# Mutating a minibinder against a bacterial SRPBCC protein

The target is a bacterial ligand-binding SRPBCC domain-containing protein.

Target sequence: MTTIYLETLIKADIHKVFDLARDIDLHQKSTSKTNEKAIAGRTSGLIEEGETVTWRARHLGVNQTLTTKIISMEKPSQFTDVMLKGAFKSMKHQHIFKQKNGSTVMIDIFEFESPLGWVGKLFNHFFLKDYMKKFLLQRNQLIREIAENHTIINI

Starting binder: GPFSDLLDWAERVLSNPDDYSPSEVLAAVGIAIMFALAQLRQADEDSDDDDDEDAREQRRNARALLRRALRIARRALRR

The predicted pose of the binder on its target:
């Protein structure tokens, strides 16, 4: 099991940040280059507790689907999603939000396990973790830019 | 998401491997192999569905990706 921990300070109201982090439309717009589409479950709007979303994308000449579920939500302080179906053996993402002097601290605890046993554990530890962290940071930067009233989404 | 971004990066590297360092190429190969094996596992889990043609195509495409990734890895190891 590999764990990535991130903290992002966002100069915006906690309710705005919380809603951006669960916004299906924002996620789909942010990945338009990969043609990632929400094809089942909640396909637009703000995902709620107990709901699922199935994403389809084409990568490396192969169509892939990923299904996630919101297993807990306490507005505006946290929500947690898990992978029900996808390429990893397991994936869990905890989103935690704390108000700080008119700003929001967004905490991400992202846990995943590679499908390939001990080989995947070695590869995951030495290579995959660093790349996944890089791309999570890029996602969090986008949320911060939008939340702080930078309204440009370059797709 | 971040996994989708990872796969896009790997695709860019594998499309132009000479533009990247051997270590970057081997990382992208590892990602592609992991992804292809996951696709084969998923296709086996779905094999009793009404969409047998979709599962067969998924297997075919995953096997093609494995062969491509291994060719690129051999070339990178010679550098």
């Amino acid at each position: 099991m590999t764990t990535i921990y991130l903290e992002t300070l966002i100069k915006a109201d906690i309710h705005k940040v919380f809603d951006l982090a669960r916004d299906i439309d924002l996620h789909q717009k942010s990945t338009s280059k990969t043609n990632e589409k929400a094809i089942a479950g909640r396909t637009s709007g703000l995902i709620e507790e107990g709901e699922t979303v199935t994403w389809r994308a084409r990568h490396l000449g192969v169509n892939q689907t990923l299904t996630t579920k919101i297993i807990s939500m306490e507005k505006p302080s946290q929500f947690t999603d898990v992978m029900l179906k996808g390429a990893f053996k397991s994936m869990k993402h905890q989103h935690i939000f704390k108000q700080k002097n008119g700003s929001t601290v967004m905490i991400d605890i992202f846990e995943f396990e590679s499908p390939l046993g001990w080989v995947g554990k070695l590869f995951n530890h030495f290579f995959l973790k660093d790349y996944m962290k890089k791309f999570l940071l890029q996602r969090n930067q986008l949320i911060r830019e939008i939340a702080e009233n930078h309204t440009i989404i370059n797709i | 998401g971040p996994f989708s971004d990872l796969l896009d990066w790997a695709e860019r590297v594998l499309s132009n491997p000479d533009d990247y360092s051997p270590s970057e190429v081997l990382a992208a190969v590892g990602i592609a192999i992991m992804f292809a094996l996951a696709q084969l596992r998923q296709a086996d889990e779905d094999s009793d569905d009404d969409d047998d043609e979709d599962a067969r195509e998924q297997r075919r495409n995953a096997r093609a990706l494995l062969r491509r990734a291994l060719r690129i890895a051999r070339r990178a190891l010679r550098r």

All structures and outcomes described here are computed predictions, and none has been measured.

## Alanine 10 to leucine, alanine 38 to arginine, leucine 65 to tyrosine

Problem: Binder Ala10 grazes target Leu60, binder Leu65 rests against it, and binder Ala38 meets target Ala87. What do larger side chains do here?

Solution: The mutant comes out behind the starting design in the prediction. It has no reliable placement on the target, so crowding is only a guess.

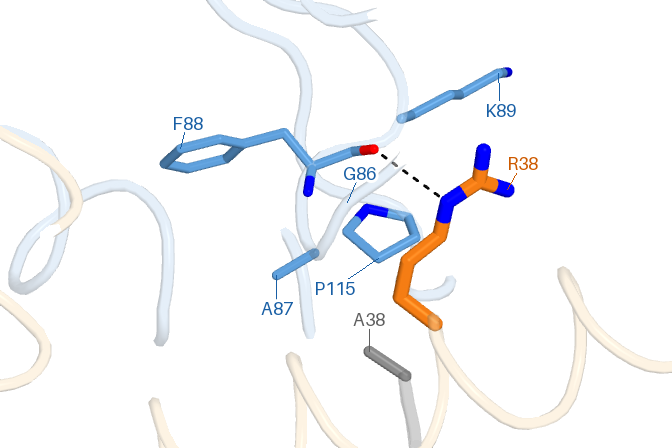
Alanine 38 to arginine near target Ala87 and Pro115, with the old side chain gray, the new orange and the target's residues blue. Here and below, any dashes link polar atoms that lie close in one sampled model; some don't hold up in repeat predictions, and the text doesn't count them.

## Aspartate 5 to proline, methionine 34 to aspartate

Problem: Asp5, in the binder's first helix, touches target Phe135. Met34, in its second, lies against target Pro115, Leu116 and Leu128. How does replacing both fare?

Solution: In the prediction it comes out far behind, with no dependable binding arrangement. Proline may disturb the helix, and aspartate probably suits its oily surroundings poorly.

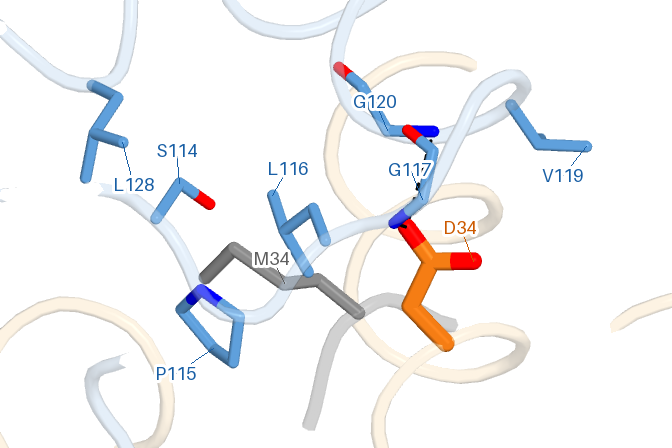
Methionine 34 to aspartate, near target Pro115, Leu116 and Leu128.

## Serine 4 to alanine, aspartate 5 to glutamate

Problem: Binder Ser4 hydrogen-bonds to target Glu36 and His59, while binder Asp5 touches target Phe135. What follows from removing the hydroxyl and lengthening the acid?

Solution: This pair comes out behind in the prediction. Glu5 keeps its predecessor's contact, but Ala4 cannot make serine's side-chain hydrogen bonds, the likelier cost.

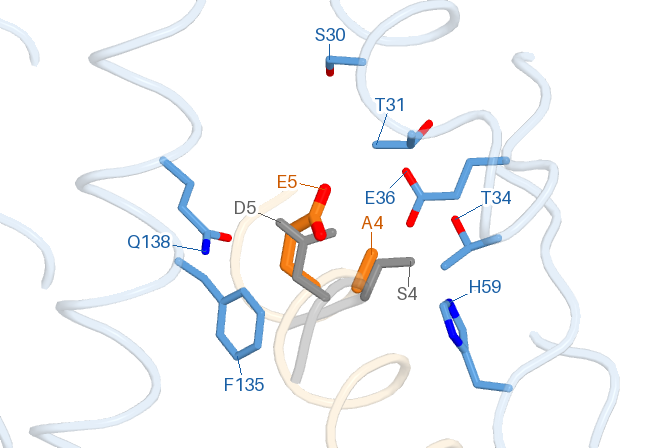
Serine 4 to alanine and aspartate 5 to glutamate, near target Glu36, His59 and Phe135.

## Alanine 32 to tryptophan, methionine 34 to leucine, phenylalanine 35 to glycine

Problem: On the binder's second helix, Ala32 brushes target Leu60, Met34 meets the patch around target Pro115, and Phe35 covers target His59, Leu60, Val62 and Gln64. Can their bulk be redistributed?

Solution: The mutant comes out far behind in the prediction and cannot be placed reliably. Losing the aromatic ring is a plausible cause, though any of the mutations could contribute.

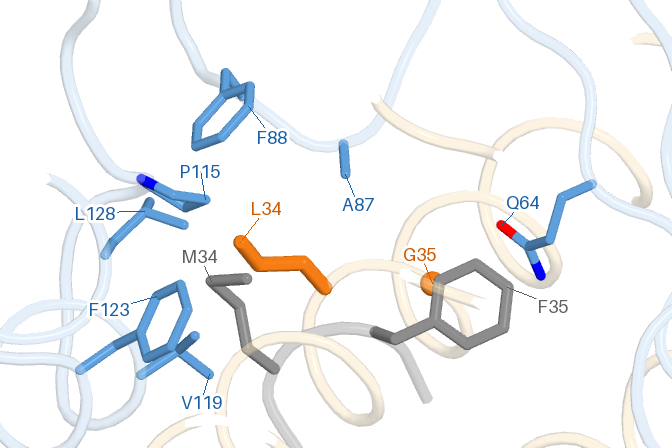
Methionine 34 to leucine and phenylalanine 35 to glycine, near target Gln64, Phe88 and Pro115.

## Serine 23 to arginine

Problem: Binder Ser23, early in the second helix, has no lasting target contact. Does a longer reach matter?

Solution: The prediction comes out about level, and the starting design remains the running best. Arg23 reaches target Phe127, but this peripheral contact apparently adds little.

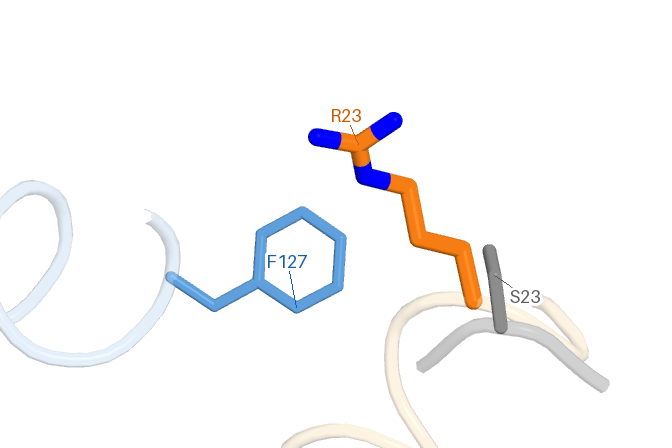
Serine 23 to arginine, beside target Phe127.

## Alanine 27 to valine

Problem: A turn further along, binder Ala27 skims target Phe123, Phe127 and Tyr131. What does a branched side chain bring?

Solution: It comes out roughly even in the prediction and is not kept. Val27 settles against target Phe127 and Tyr131. Losses elsewhere, including binder Asp46's salt bridge to target Lys85, may offset that gain.

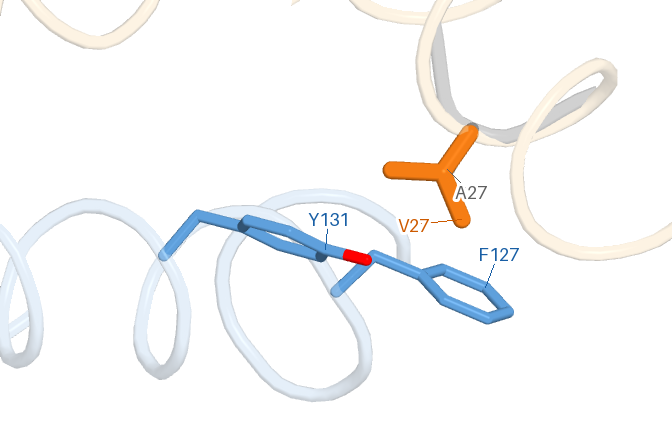
Alanine 27 to valine, beside target Phe127 and Tyr131.

## Glutamine 39 to threonine

Problem: Binder Gln39, in the second helix, leans on target Val62. How does a shorter polar residue do?

Solution: Threonine comes out ahead in the prediction, and this mutant becomes the running best. Thr39 keeps the contact, while binder Gln58 and Asn61 gain hydrogen bonds to the backbone of target Asn63 and Gly61, respectively. The smaller residue may let the third helix approach, although binder Ser4 loses its bond to target Glu36.

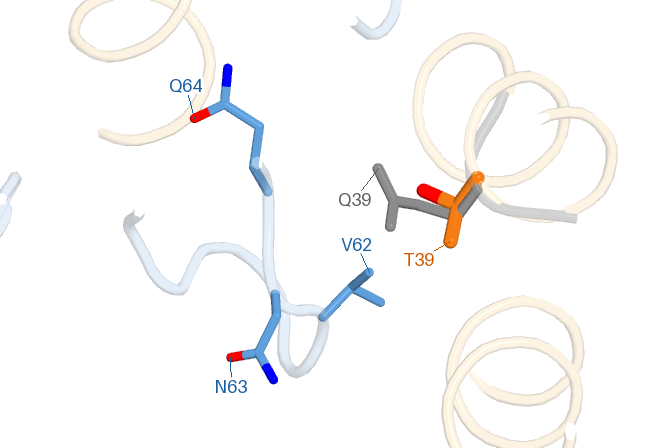
Glutamine 39 to threonine, near target Val62, Asn63 and Gln64.

## Leucine 7 to tyrosine

Problem: Binder Leu7, in the first helix, contacts target His59 and Gln64. Does an aromatic ring suit this spot?

Solution: The mutant comes out behind the running best in the prediction. Tyr7 keeps target His59 but loses Gln64. Contacts are also gained elsewhere, so the reason is unclear.

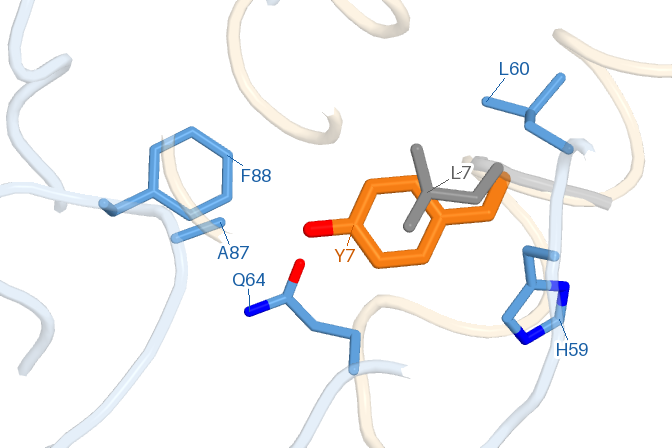
Leucine 7 to tyrosine, near target His59 and Gln64.

## Glycine 1 to histidine, phenylalanine 3 to methionine, aspartate 46 to tryptophan

Problem: In the binder, Gly1's backbone hydrogen-bonds to target Glu36, Phe3 nestles against target Gln64, Ala87 and Phe88, and Asp46 pairs with target Lys85. What happens when all three change?

Solution: They come out far behind in the prediction. His1 bonds to target His27 instead and touches target Leu66, Met3 retains only target Phe88, and Trp46 finds no steady partner. Reduced aromatic packing and the missing salt bridge may both matter.

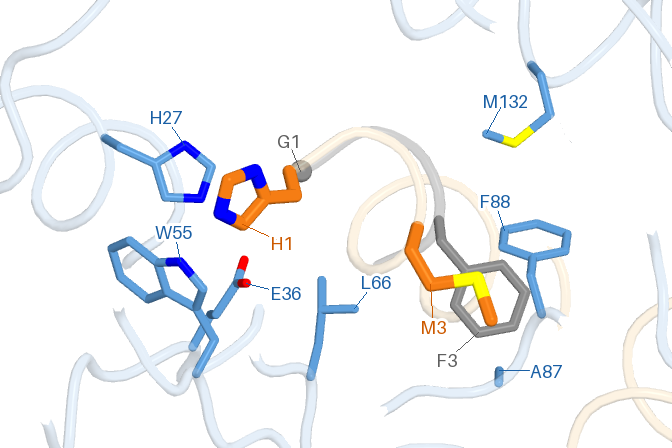
Glycine 1 to histidine and phenylalanine 3 to methionine, near target His27, Glu36 and Phe88.

## Phenylalanine 35 to tyrosine, alanine 62 to valine

Problem: Binder Phe35 lies across target His59, Val62 and Gln64, and binder Ala62, in the third helix, grazes target Val62. What does a little more bulk do?

Solution: In the prediction, the pair comes out behind. Tyr35 hydrogen-bonds to the backbone of target Val62, and the new valine rests on that residue. However, binder Gln58 and Asn61 lose contacts, suggesting that the third helix is nudged away.

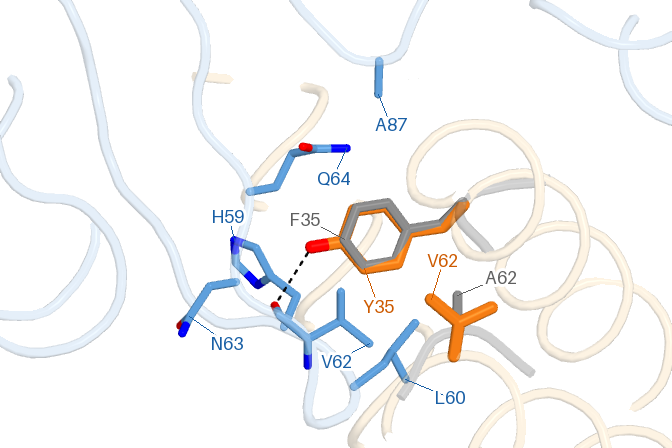
Phenylalanine 35 to tyrosine and alanine 62 to valine, near target His59, Val62 and Gln64.

## Alanine 27 to isoleucine

Problem: In the running best, binder Ala27 touches target Phe127. How does a larger hydrophobic residue compare?

Solution: It comes out about level in the prediction and is set aside. Ile27 adds target Tyr131, but as with valine, extra packing here seems insufficient by itself.

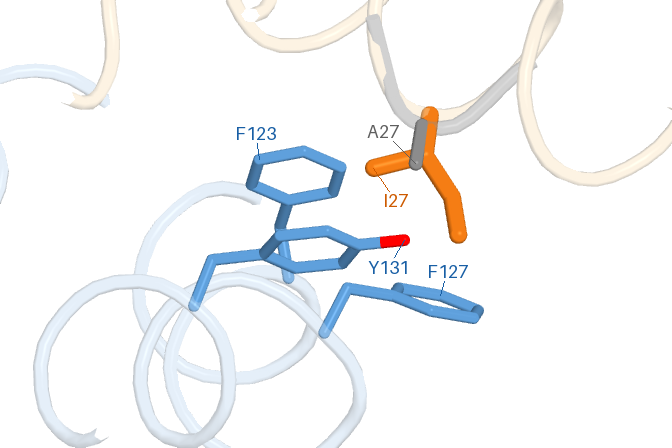
Alanine 27 to isoleucine, near target Phe123, Phe127 and Tyr131.

## Alanine 27 to isoleucine, alanine 38 to glycine

Problem: Binder Ala27 meets target Phe127, and binder Ala38 meets target Ala87. What if one grows while the other shrinks?

Solution: The combination comes out ahead in the prediction and becomes the running best. Ile27 contacts target Phe127 and Tyr131, Gly38 only skims target Ala87 and Pro115, and binder Ile31 gains target Leu128. Since isoleucine alone is neutral, glycine makes the difference here, perhaps by letting the second helix settle closer.

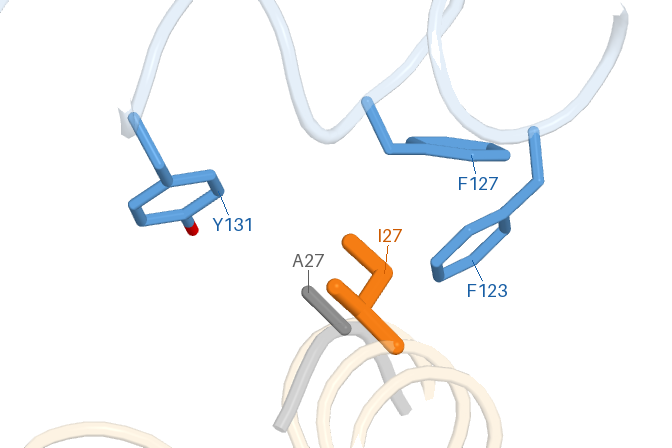
Alanine 27 to isoleucine, beside target Phe123, Phe127 and Tyr131.

## Proline 2 to phenylalanine, glutamine 42 to aspartate, glutamine 58 to asparagine

Problem: Pro2, in the binder's opening loop, touches target Phe110, Met132 and Leu136. Binder Gln42 meets target Gly86, and binder Gln58 bonds to target Asn63's backbone. How do the replacements fare?

Solution: They come out behind in the prediction. Phe2 trades target Met132 for Phe135, Asp42 moves to target Lys85, and Asn58 keeps the bond. Binder Ile31 and Met34 lose some packing, which may outweigh new hydrogen bonds elsewhere.

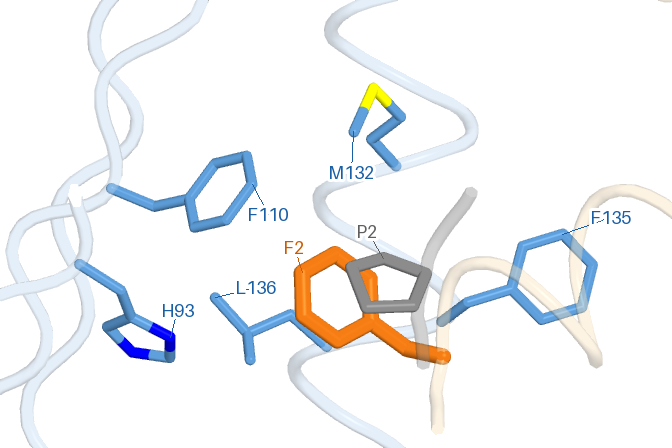
Proline 2 to phenylalanine, near target Phe110, Phe135 and Leu136.

## Glutamate 11 to methionine, asparagine 61 to methionine

Problem: Binder Glu11 rests on target Leu60 and hydrogen-bonds to its backbone, while binder Asn61 brushes target Arg58, Gly61 and Val62. Do nonpolar partners suit this target loop?

Solution: This mutant comes out far behind in the prediction. Met11 keeps the packing without the bond, Met61 makes only glancing contact, and binder Ser4 loses its bond to target His59. The loop's backbone probably favors polar neighbors.

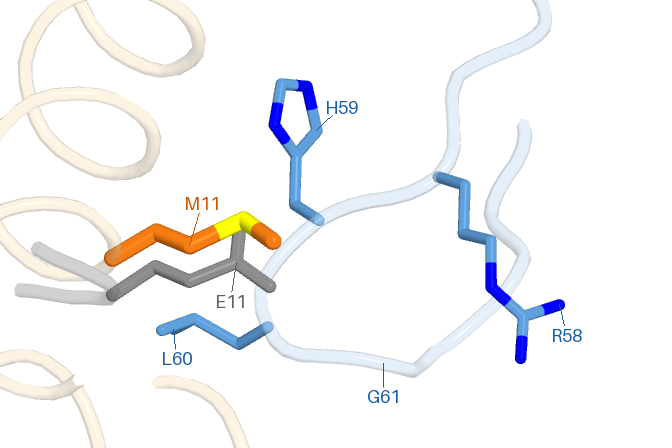
Glutamate 11 to methionine, near target His59, Leu60 and Gly61.

## Leucine 7 to tyrosine, aspartate 54 to glutamate, asparagine 61 to aspartate

Problem: Binder Leu7 touches target His59. In the binder's third helix, Asp54 has no steady partner and Asn61 skims the loop around target Gly61. What does this combination do?

Solution: It comes out ahead in the prediction, and all three mutations enter the running best. Tyr7 contacts target His59, Leu60 and Phe88, Asp61 meets target Val62, and Glu54 stays free. Binder Thr39 also gains a hydrogen bond to target Gln64. Tyrosine alone falls behind in an earlier design, so any benefit from its ring seems to depend on the other changes.

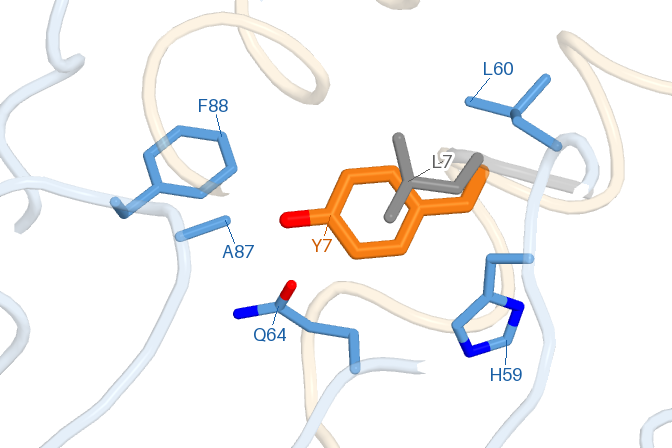
Leucine 7 to tyrosine, near target His59, Leu60 and Phe88.

## Tyrosine 7 to leucine, isoleucine 27 to alanine, glycine 38 to alanine

Problem: In the binder, Tyr7 spans target His59, Leu60 and Phe88, Ile27 meets target Phe127 and Tyr131, and Gly38 grazes target Ala87 and Pro115. What happens when the original residues return?

Solution: In the prediction, the mutant comes out far behind. Leu7 keeps only target His59 and Ala27 only target Tyr131, while Ala38 presses on the residues glycine grazed. The replaced trio appears to matter as a group, perhaps by balancing reach and clearance.

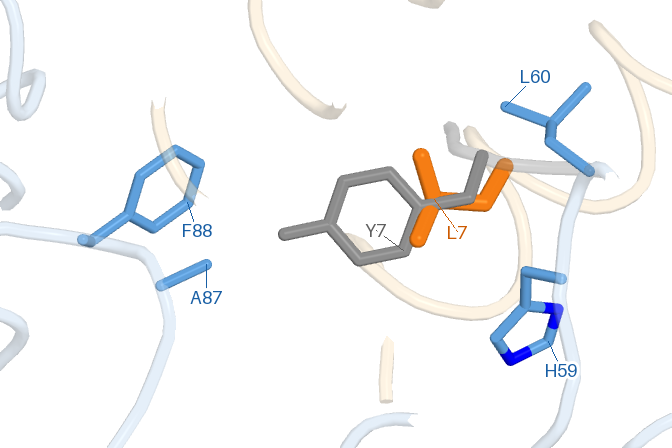
Tyrosine 7 to leucine, near target His59, Leu60 and Phe88.

## Aspartate 8 to asparagine, glycine 30 to glutamine

Problem: Binder Asp8 hydrogen-bonds to target His59, and binder Gly30, in the second helix, has no regular partner. How do amides do here?

Solution: They come out behind in the prediction. Asn8 keeps the bond and adds target Thr34, and Gln30 reaches target Phe123. Binder Ile31 loses target Leu128, so shifted packing may be responsible, as may the lost charge.

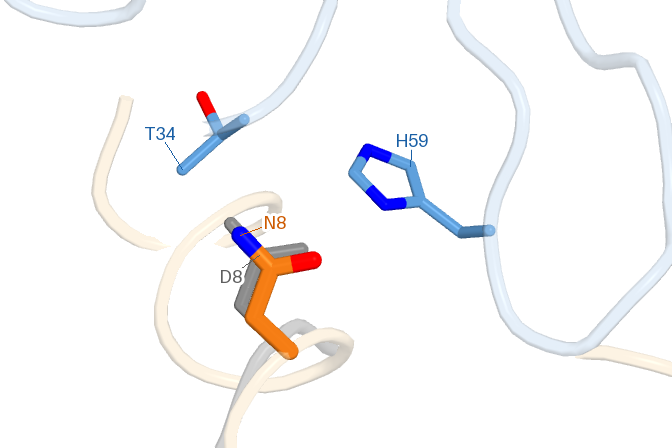
Aspartate 8 to asparagine, beside target Thr34 and His59.

## Glycine 1 to serine, tyrosine 7 to leucine, phenylalanine 35 to asparagine

Problem: Binder Gly1 bonds to target Glu36, while binder Tyr7 and Phe35 share target His59 and Leu60, among other partners. What does exchanging these three do?

Solution: The mutant comes out far behind in the prediction. Ser1 adds a backbone bond to target His27, but Leu7 retains only target His59, and Asn35 merely hydrogen-bonds to target Gln64. The new bonds probably cannot replace the rings' broad packing.

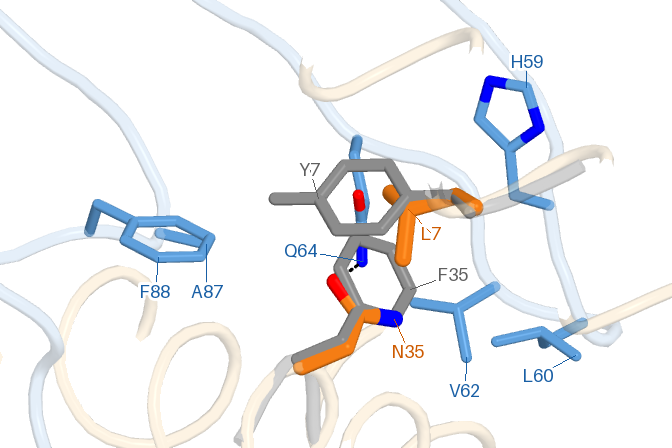
Phenylalanine 35 to asparagine and tyrosine 7 to leucine, near target His59, Leu60 and Gln64.

## What this target wants from a binder

The overall best carries Tyr7, Ile27, Gly38, Thr39, Glu54 and Asp61, and comes out far ahead of the starting design in the prediction.

Final binder: GPFSDLYDWAERVLSNPDDYSPSEVLIAVGIAIMFALGTLRQADEDSDDDDDEEAREQRRDARALLRRALRIARRALRR

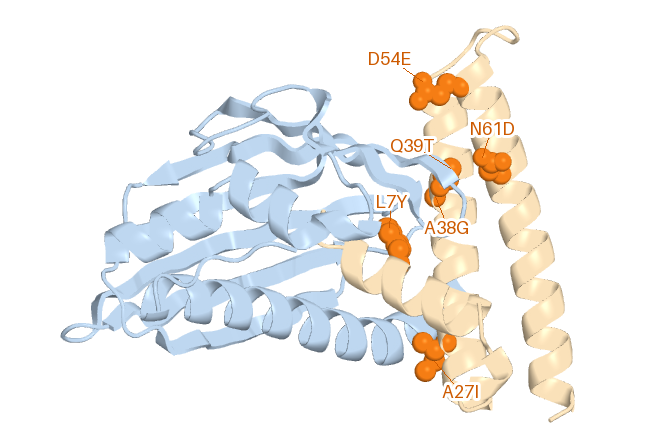
The final complex, with the target pale blue, the binder pale orange and side chains that differ from the start as orange spheres.

The predictions favor a broad hydrophobic face on the binder's first two helices. Binder Phe3 sits against target Phe88 and Phe110, and aromatic rings at binder positions 7 and 35 cover target His59 and Leu60. Binder Leu6, Ile31 and Met34 gather around target Leu128, with binder Trp9 and Ile27 on target Tyr131. Small residues are favored alongside this face: threonine at 39 and, in Ile27's company, glycine at 38.

At the rim, the predictions favor polar partners: binder Ser4 and Asp8 for target His59, binder Asp46 for target Lys85, and acids at binder positions 11 and 61 beside the loop around target Leu60.

They disfavor mutants that remove the rings at 3 or 35, put charge at 34 or strip the rim's hydrogen bonds, although these lessons come from combined mutations. Added contacts alone do not ensure better predicted binding, and a residue such as binder Tyr7 has to be judged with the rest of the design.